Designing a minibinder against a DUF2390 domain-containing protein

The target is a DUF2390 domain-containing protein from Thioalkalivibrio sp., and the sequence used may be just one domain of it. The site is a largely helical surface where tryptophans and aliphatic side chains lie among arginines.

Target sequence: MSPSPRPPDPEAFWSFAVAAWDRADVRDLLLRWQEQHGIDVIFLLFACWLPQALPPAHWTALESAATDWNTTVTRRIRALRRRVRTIDWPQGYEAALGLELASERIEATWLARATGTAEDPIRRPDLDQRIGCLFGQLPPAERTAFLAAIRPRP

The binder has 67 residues and meets the site with two helices.

Starting design: DDDDDDPDDIKDIEKEIDDLIKRLQRIYEPFVKSRDSDDDDDDDDVLISLLRELIQALLDLYKKAKR

Backbone model:
Amino acid sequence: MSPSPRPPDPEAFWSFAVAAWDRADVRDLLLRWQEQHGIDVIFLLFACWLPQALPPAHWTALESAATDWNTTVTRRIRALRRRVRTIDWPQGYEAALGLELASERIEATWLARATGTAEDPIRRPDLDQRIGCLFGQLPPAERTAFLAAIRPRP
Amino acid sequence: DDDDDDPDDIKDIEKEIDDLIKRLQRIYEPFVKSRDSDDDDDDDDVLISLLRELIQALLDLYKKAKR
């Protein structure tokens, strides 16, 4: 029998998300998607990272919880950060940026926990299909280019 | 409107911070009250700690905004 299954590791996911964000081409596209399509960047990156299959109902539950957190916490902190920028308060702006990052880390941790332990992990999920299902509002050519950019290297 | 010449920009920021603190306290309160459960307590402790840190950071920002 295989080793005890483990839930997804939130620190491993967070490291992936930080690494993706450190790449300017990836970051610029994510920011554009966030602004133009209202994309929850943390949930998108989680769907790209998660190395296991989930039933559609489980994805729906994760998306619903991520949307609730994003719309009631993270987006409001982001709006706060933007408001603070307009009043020339650099220390407040840096604090608000830190708050936004912290709210995203809470979402990342929660997604990993809410996913739970996989019984049959899949080493390489079909990301084109997964992302097409979850983020069908995004232009297909941009999705394809994004997935090529973020594919992990063995 | 964002063209409002804004002695009230600070009040808008204070209102947003206050609303966020209230939302986060409503999330935080069930975790604190469920501490008599023994299953997966270390996982709950991590989320409680992250939520507490976020609430404290918002309170600190609120104090700075009131200056």

All structures and outcomes here come from prediction, and no affinity has been measured. Each candidate is built from and compared with the template, the best design so far. Substitutions always refer to the binder.

1. Problem: What does D19R do in the binder's first helix? Solution: It is predicted to be harmful. The binder's Asp19 forms a salt bridge with target Arg76, whereas the candidate has no reliable pose. Putting one positive charge beside another probably turns attraction into repulsion.

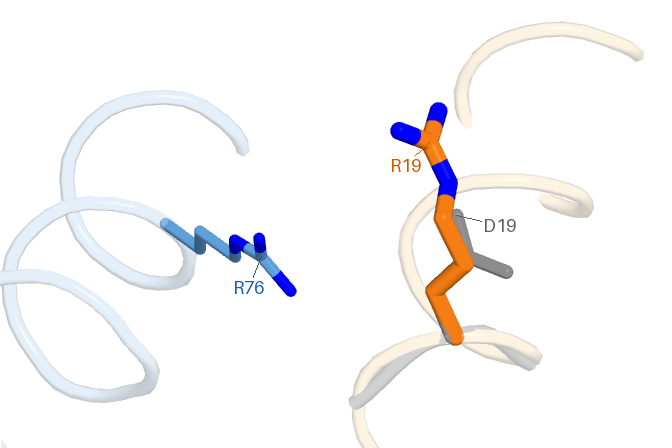
D19R beside target Arg76, with the old side chain gray, the new one orange and target residues blue, as in all the close-ups. Throughout, dashed lines are the polar contacts of just the one model drawn; the description keeps to bonds found in a majority of the models.

2. Problem: How does D12E/L50I fare, with one substitution in each helix? Solution: Predicted affinity decreases. In the template, Asp12 pairs with target Arg83, and Leu50 rests on target Ile106 and Thr109. The candidate cannot be placed with confidence. Both substitutions preserve chemistry, so altered reach or branching may matter, but their effects cannot be separated.

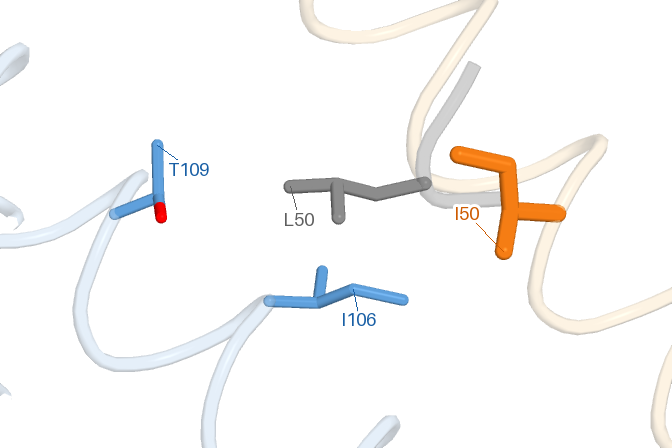
L50I with target Ile106 and Thr109.

3. Problem: What follows from D2I, in the binder's opening loop? Solution: The modelled interaction gets stronger, and this candidate becomes the template. Neither aspartate nor isoleucine touches the target steadily here. Elsewhere, binder Ile27 gains contact with target Trp110, while binder Asp43 stops packing against target Arg113. The contacts do not explain how this loop position helps.

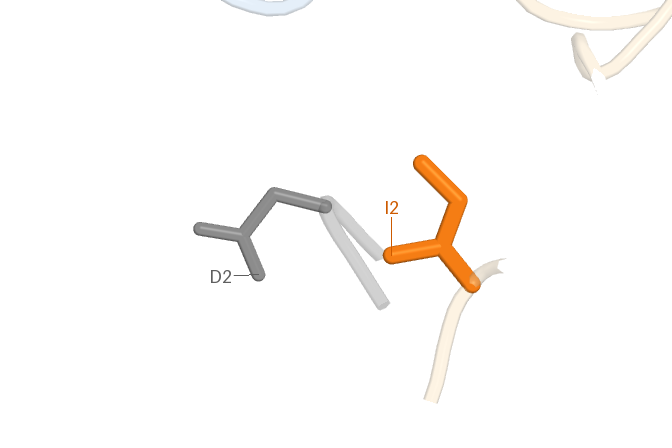
D2I, with the old binder laid onto the new pose and no target residue near enough to draw.

4. Problem: What is the effect of I13L/L58R? Solution: Predicted affinity decreases sharply. The template's Ile13 nestles among target Leu80, Arg83, Val84 and Ile87, and its Leu58 meets target Leu99. No trustworthy pose emerges for the candidate. A charge against Leu99 is a plausible cause, though reshaping position 13 could also contribute.

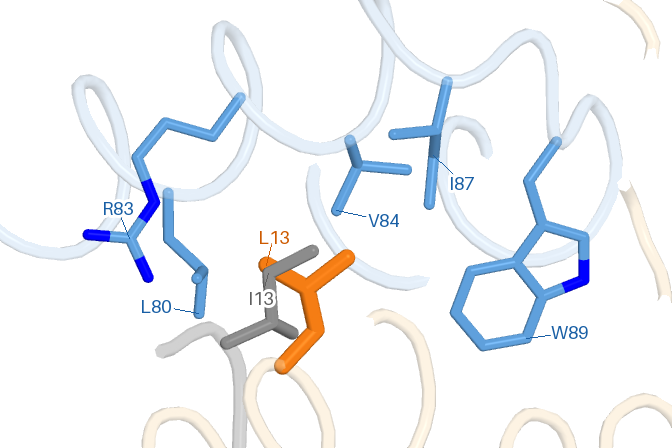
I13L with target Leu80, Arg83, Val84, Ile87 and Trp89.

5. Problem: Where does D9F/L54D lead? Solution: The pair is predicted to be very harmful. Binder Asp9 has a salt bridge to target Arg83, and binder Leu54 lies against target Trp69, Leu99, Ser103 and Ile106. With both replaced, the binder's placement is uncertain. Burying a carboxylate in such oily surroundings is usually costly, but the lost salt bridge may share the blame.

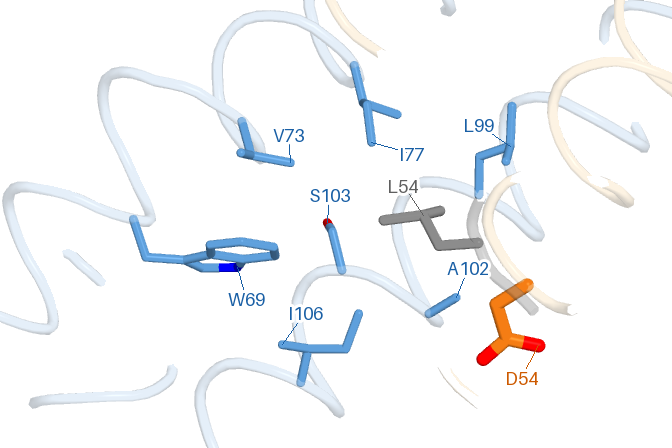
L54D laid onto the earlier design's pose, near target Trp69, Leu99, Ser103 and Ile106.

6. Problem: What happens with A57R, in the second helix? Solution: The modelled interaction gets much weaker. The binder's Ala57 only grazes target Leu99, and the arginine version finds no convincing pose. A light contact need not mean a free position: a long, charged side chain may be unable to fit beside this leucine.

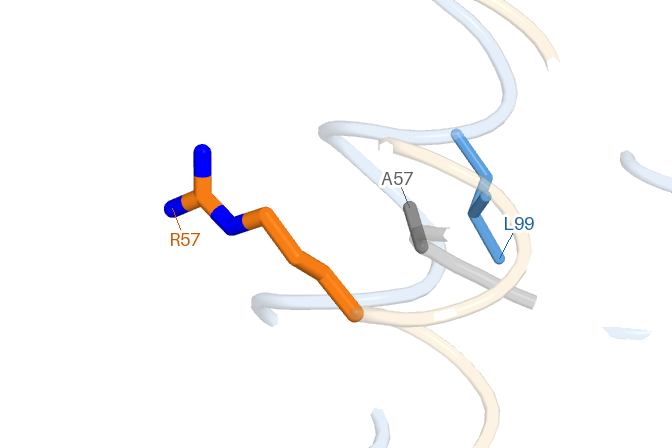
A57R laid onto the earlier design's pose, beside target Leu99.

7. Problem: How does the design respond to R23I? Solution: Predicted affinity increases greatly, making this the new template. Binder Arg23 lies against target Arg76, bringing like charges together. Ile23 keeps the packing without the charge, and probably suits the hydrocarbon stem of that arginine. Binder Asp9 also gains contact with target Ile87, and binder Leu20 with target Val73.

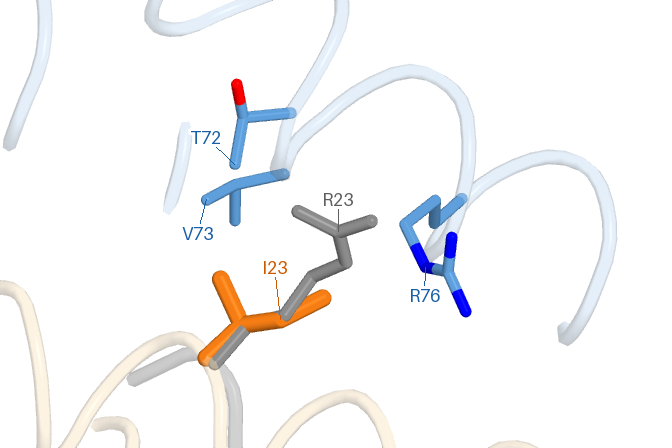
R23I with target Thr72, Val73 and Arg76.

8. Problem: What comes of F31Q? Solution: It is predicted to be strongly harmful. The binder's Phe31 lies on target Trp110 and Arg113, whereas glutamine only brushes Trp110. The pose shifts, and binder Ile13, Leu20 and Ile27 lose contact with target Arg83, Val73 and Trp110, respectively. New contacts, including a salt bridge from binder Asp43 to target Arg113, do not compensate. The aromatic ring seems to anchor this end of the helix.

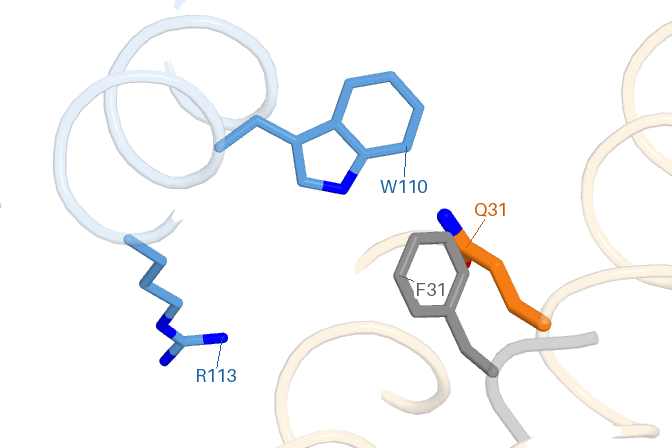
F31Q with target Trp110 and Arg113.

9. Problem: How does E16F compare with the template? Solution: The modelled interaction becomes far weaker. Binder Glu16 forms a salt bridge with target Arg76 and touches target Leu80. Phenylalanine packs against target Arg76, Ala79 and Leu80 but cannot pair with a charge. Binder Leu50 also loses target Arg105, and binder Leu54 loses target Ile77. Extra packing here appears to be a poor trade for the salt bridge.

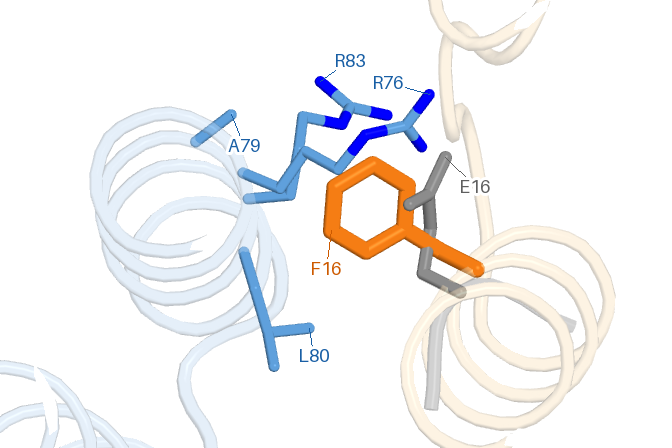
E16F with target Arg76, Ala79, Leu80 and Arg83.

10. Problem: What does L24Y do? Solution: Predicted affinity falls steeply. The template's Leu24 fits against target Trp69 and Val73, while the tyrosine candidate has no dependable pose. A rigid ring with a polar hydroxyl may be too large for this nonpolar spot.

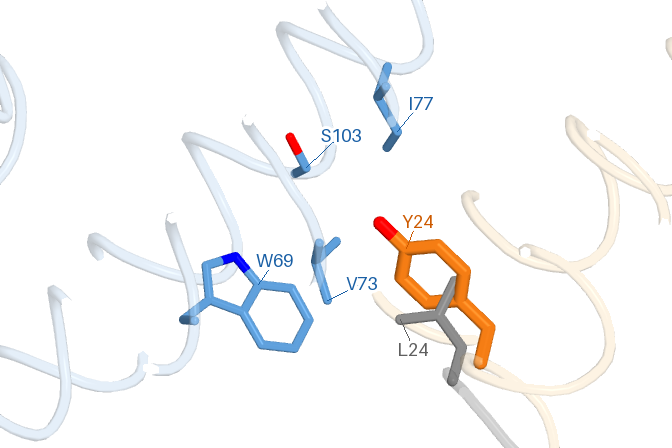
L24Y with target Trp69, Val73, Ile77 and Ser103.

11. Problem: What is the result of L20F/L47F? Solution: Together they are predicted to be very harmful. Binder Leu20 sits on target Val73, Arg76 and Ile77, and binder Leu47 on target Thr109 and Trp110. The model cannot settle on a placement for the candidate. Both positions stay hydrophobic, which suggests crowding by one ring or both.

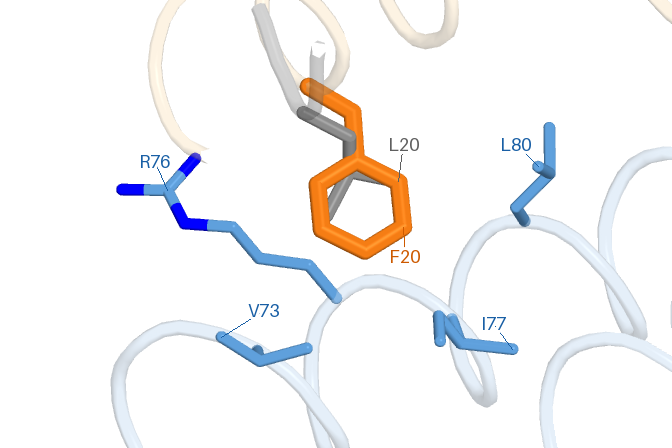
L20F with target Val73, Arg76, Ile77 and Leu80.

12. Problem: How does L51E turn out? Solution: The modelled interaction weakens greatly. The binder's Leu51 touches target Trp69 and Ile106, and with glutamate the pose becomes unreliable. Neither neighbour can balance a negative charge, so glutamate would probably give up water with little in return.

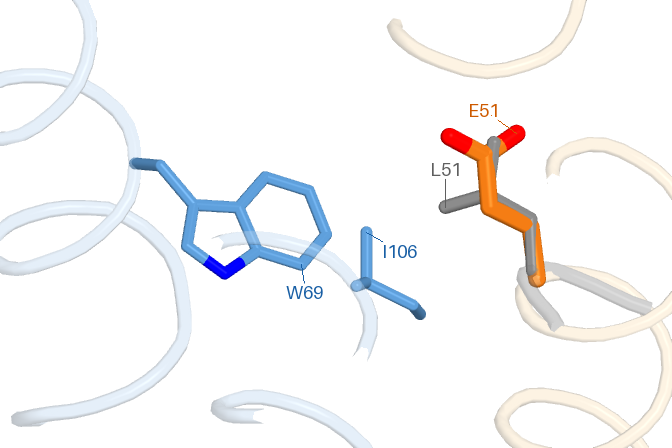
L51E with target Trp69 and Ile106.

13. Problem: What happens with L47I/L61I? Solution: There is a large decrease in predicted affinity. In the template, Leu47 meets target Thr109 and Trp110, and Leu61 meets target Trp89. The candidate yields no credible pose. Isoleucine matches leucine in size but branches nearer the backbone, which could disturb the packing or the helix at either position.

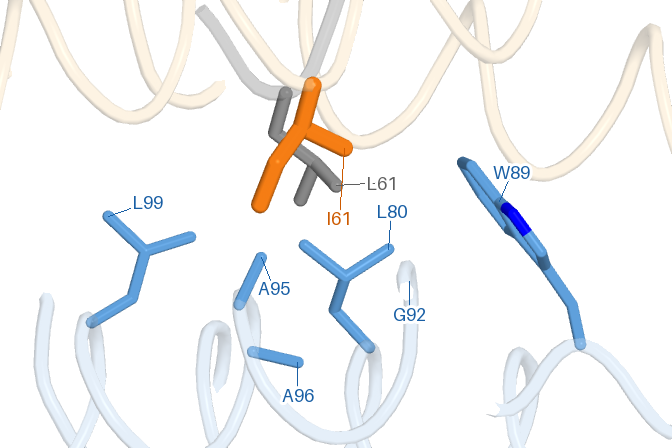
L61I with target Leu80, Trp89, Gly92 and Leu99.

14. Problem: What does I23A bring? Solution: It is predicted to be highly harmful. Binder Ile23 packs against target Arg76, but alanine only skims target Thr72 and Arg76. Binder Glu16 loses its salt bridge to that arginine, and binder Leu54 loses target Ile77. Since alanine is also uncharged, isoleucine's advantage over arginine probably involves its nonpolar bulk as well as relief from repulsion.

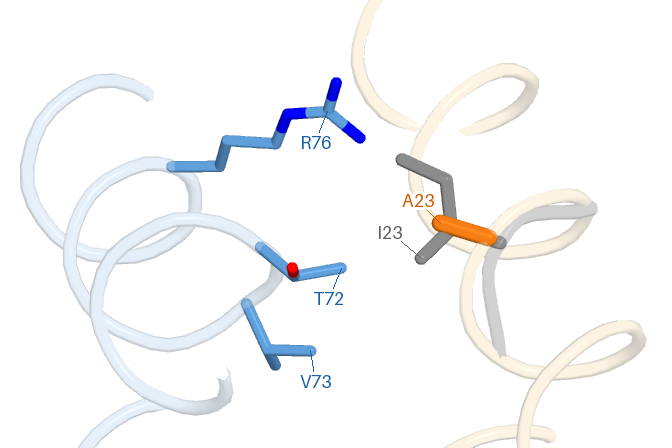
I23A with target Thr72, Val73 and Arg76.

15. Problem: How does L54M perform? Solution: The modelled interaction gets weaker. Binder Leu54 contacts target Ile77, Leu99, Ser103 and Ile106. Methionine keeps Leu99 and Ser103 and adds Ala102, but lets go of both isoleucines. Binder Ala57 gains target Leu99, while binder Asp9, Leu24 and Ile27 lose target Ile87, Trp69 and Trp110, respectively. Leucine's branched shape seems to fill this hollow better than a flexible chain.

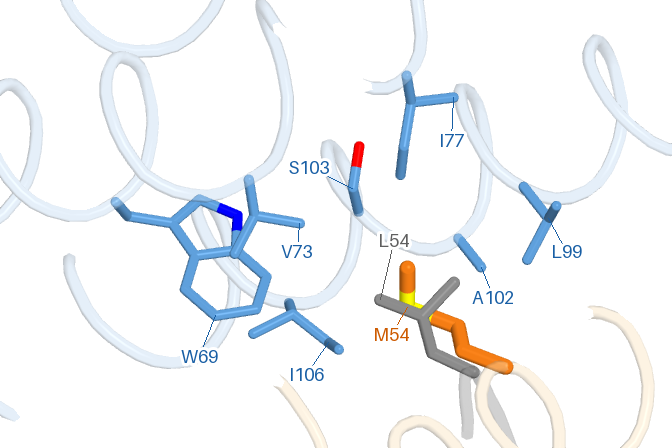
L54M with target Ile77, Leu99, Ala102, Ser103 and Ile106.

16. Problem: What is the outcome of D19S/D43W? Solution: Predicted affinity decreases. In this template, Asp19 only just reaches target Arg76, and Asp43 only just reaches target Pro7. The new Ser19 hydrogen bonds to target Arg76, and Trp43 spreads over target Pro7, Pro8, Asp9, Pro10 and Arg113. Binder Ile23, however, loses its packing on target Arg76. Added contact is no guarantee of improvement, and either substitution could be responsible.

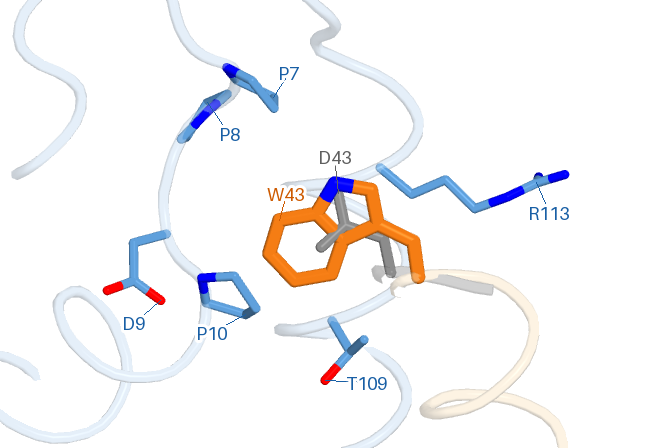
D43W with target Pro7, Pro8, Asp9, Pro10 and Arg113.

17. Problem: What follows from I13W/D44E? Solution: The modelled interaction is much weaker. The template's Ile13 lies among target Leu80, Arg83, Val84 and Ile87, and its Asp44 pairs with target Arg113. The candidate's position on the target is unresolved. Tryptophan may overfill the space at 13, although a longer acid at 44 might also spoil the salt bridge.

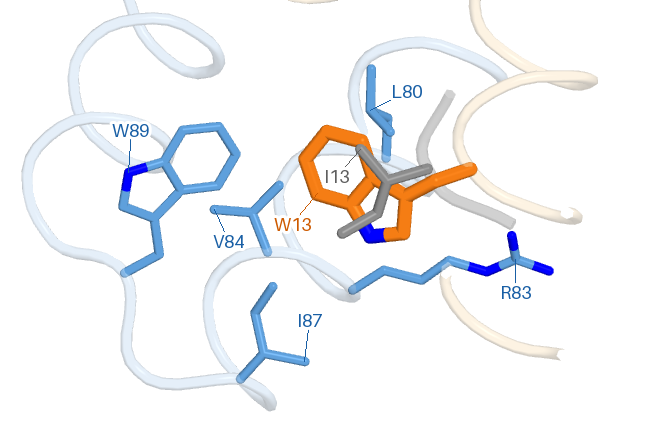
I13W with target Leu80, Arg83, Val84, Ile87 and Trp89.

18. Problem: How does D9V/D43I fare? Solution: The pair is predicted to be helpful and is carried forward. Binder Val9 touches target Ile87, as the aspartate did. Where binder Asp43 merely grazed target Pro7, Ile43 packs against target Pro7, Pro10, Ala112 and Arg113. Binder Ile13, Leu50 and Leu54 lose contact with target Ile87, Thr109 and Ser103, respectively. Both new side chains plausibly suit their largely nonpolar neighbours, but neither can be credited alone.

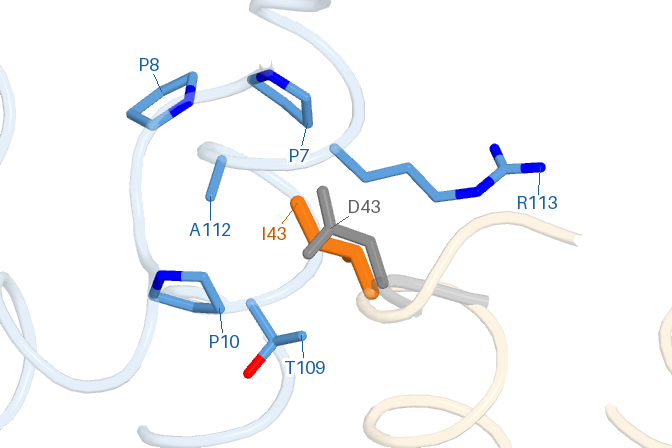
D43I with target Pro7, Pro10, Ala112 and Arg113.

The best design overall carries D2I/D9V/R23I/D43I. Its interface is modelled with confidence, and its predicted binding is far stronger than that of the start.

Final design: DIDDDDPDVIKDIEKEIDDLIKILQRIYEPFVKSRDSDDDDDIDDVLISLLRELIQALLDLYKKAKR

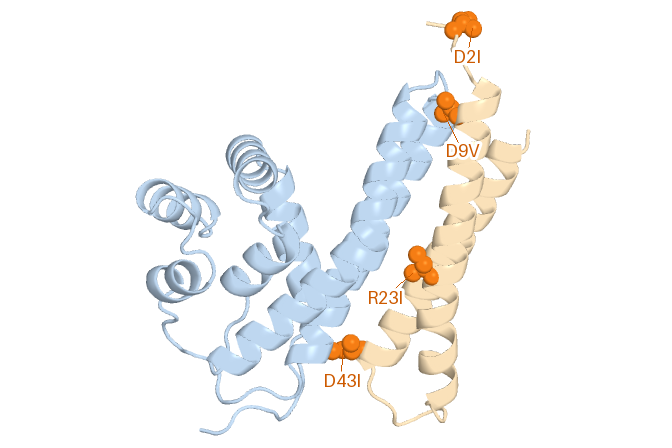
The final complex, with the target pale blue, the binder pale orange and the side chains that differ from the start as orange spheres.

What does this target want from a binder? The predictions favor a closely fitted aliphatic core. On the binder's first helix, Ile13, Ile17, Leu20 and Leu24 cover the target strip running from Trp69 to Val84. On the second, Leu47, Leu50, Leu51, Leu54, Leu58 and Leu61 cover target Trp69, Trp89, Leu99, Ile106 and Trp110. The evidence for leucine is clearest at 24, 51 and 54, which were each changed alone.

Around target Arg76, the predictions favor acids at binder positions 16 and 19 and a substantial nonpolar side chain, isoleucine, at 23. Near target Arg113, they favor an aromatic ring at binder position 31, and the best design keeps a salt bridge from its Asp44. Valine at 9 and isoleucine at 43 are supported as a pair, while the benefit of isoleucine at 2 remains unexplained.

The predictions argue against positive charge facing target Arg76, charges in the nonpolar core, aromatic rings in place of fitted aliphatic side chains, and arginine in place of the binder's small Ala57. Even swaps between leucine and isoleucine call for caution, since every candidate containing one is predicted to bind more weakly.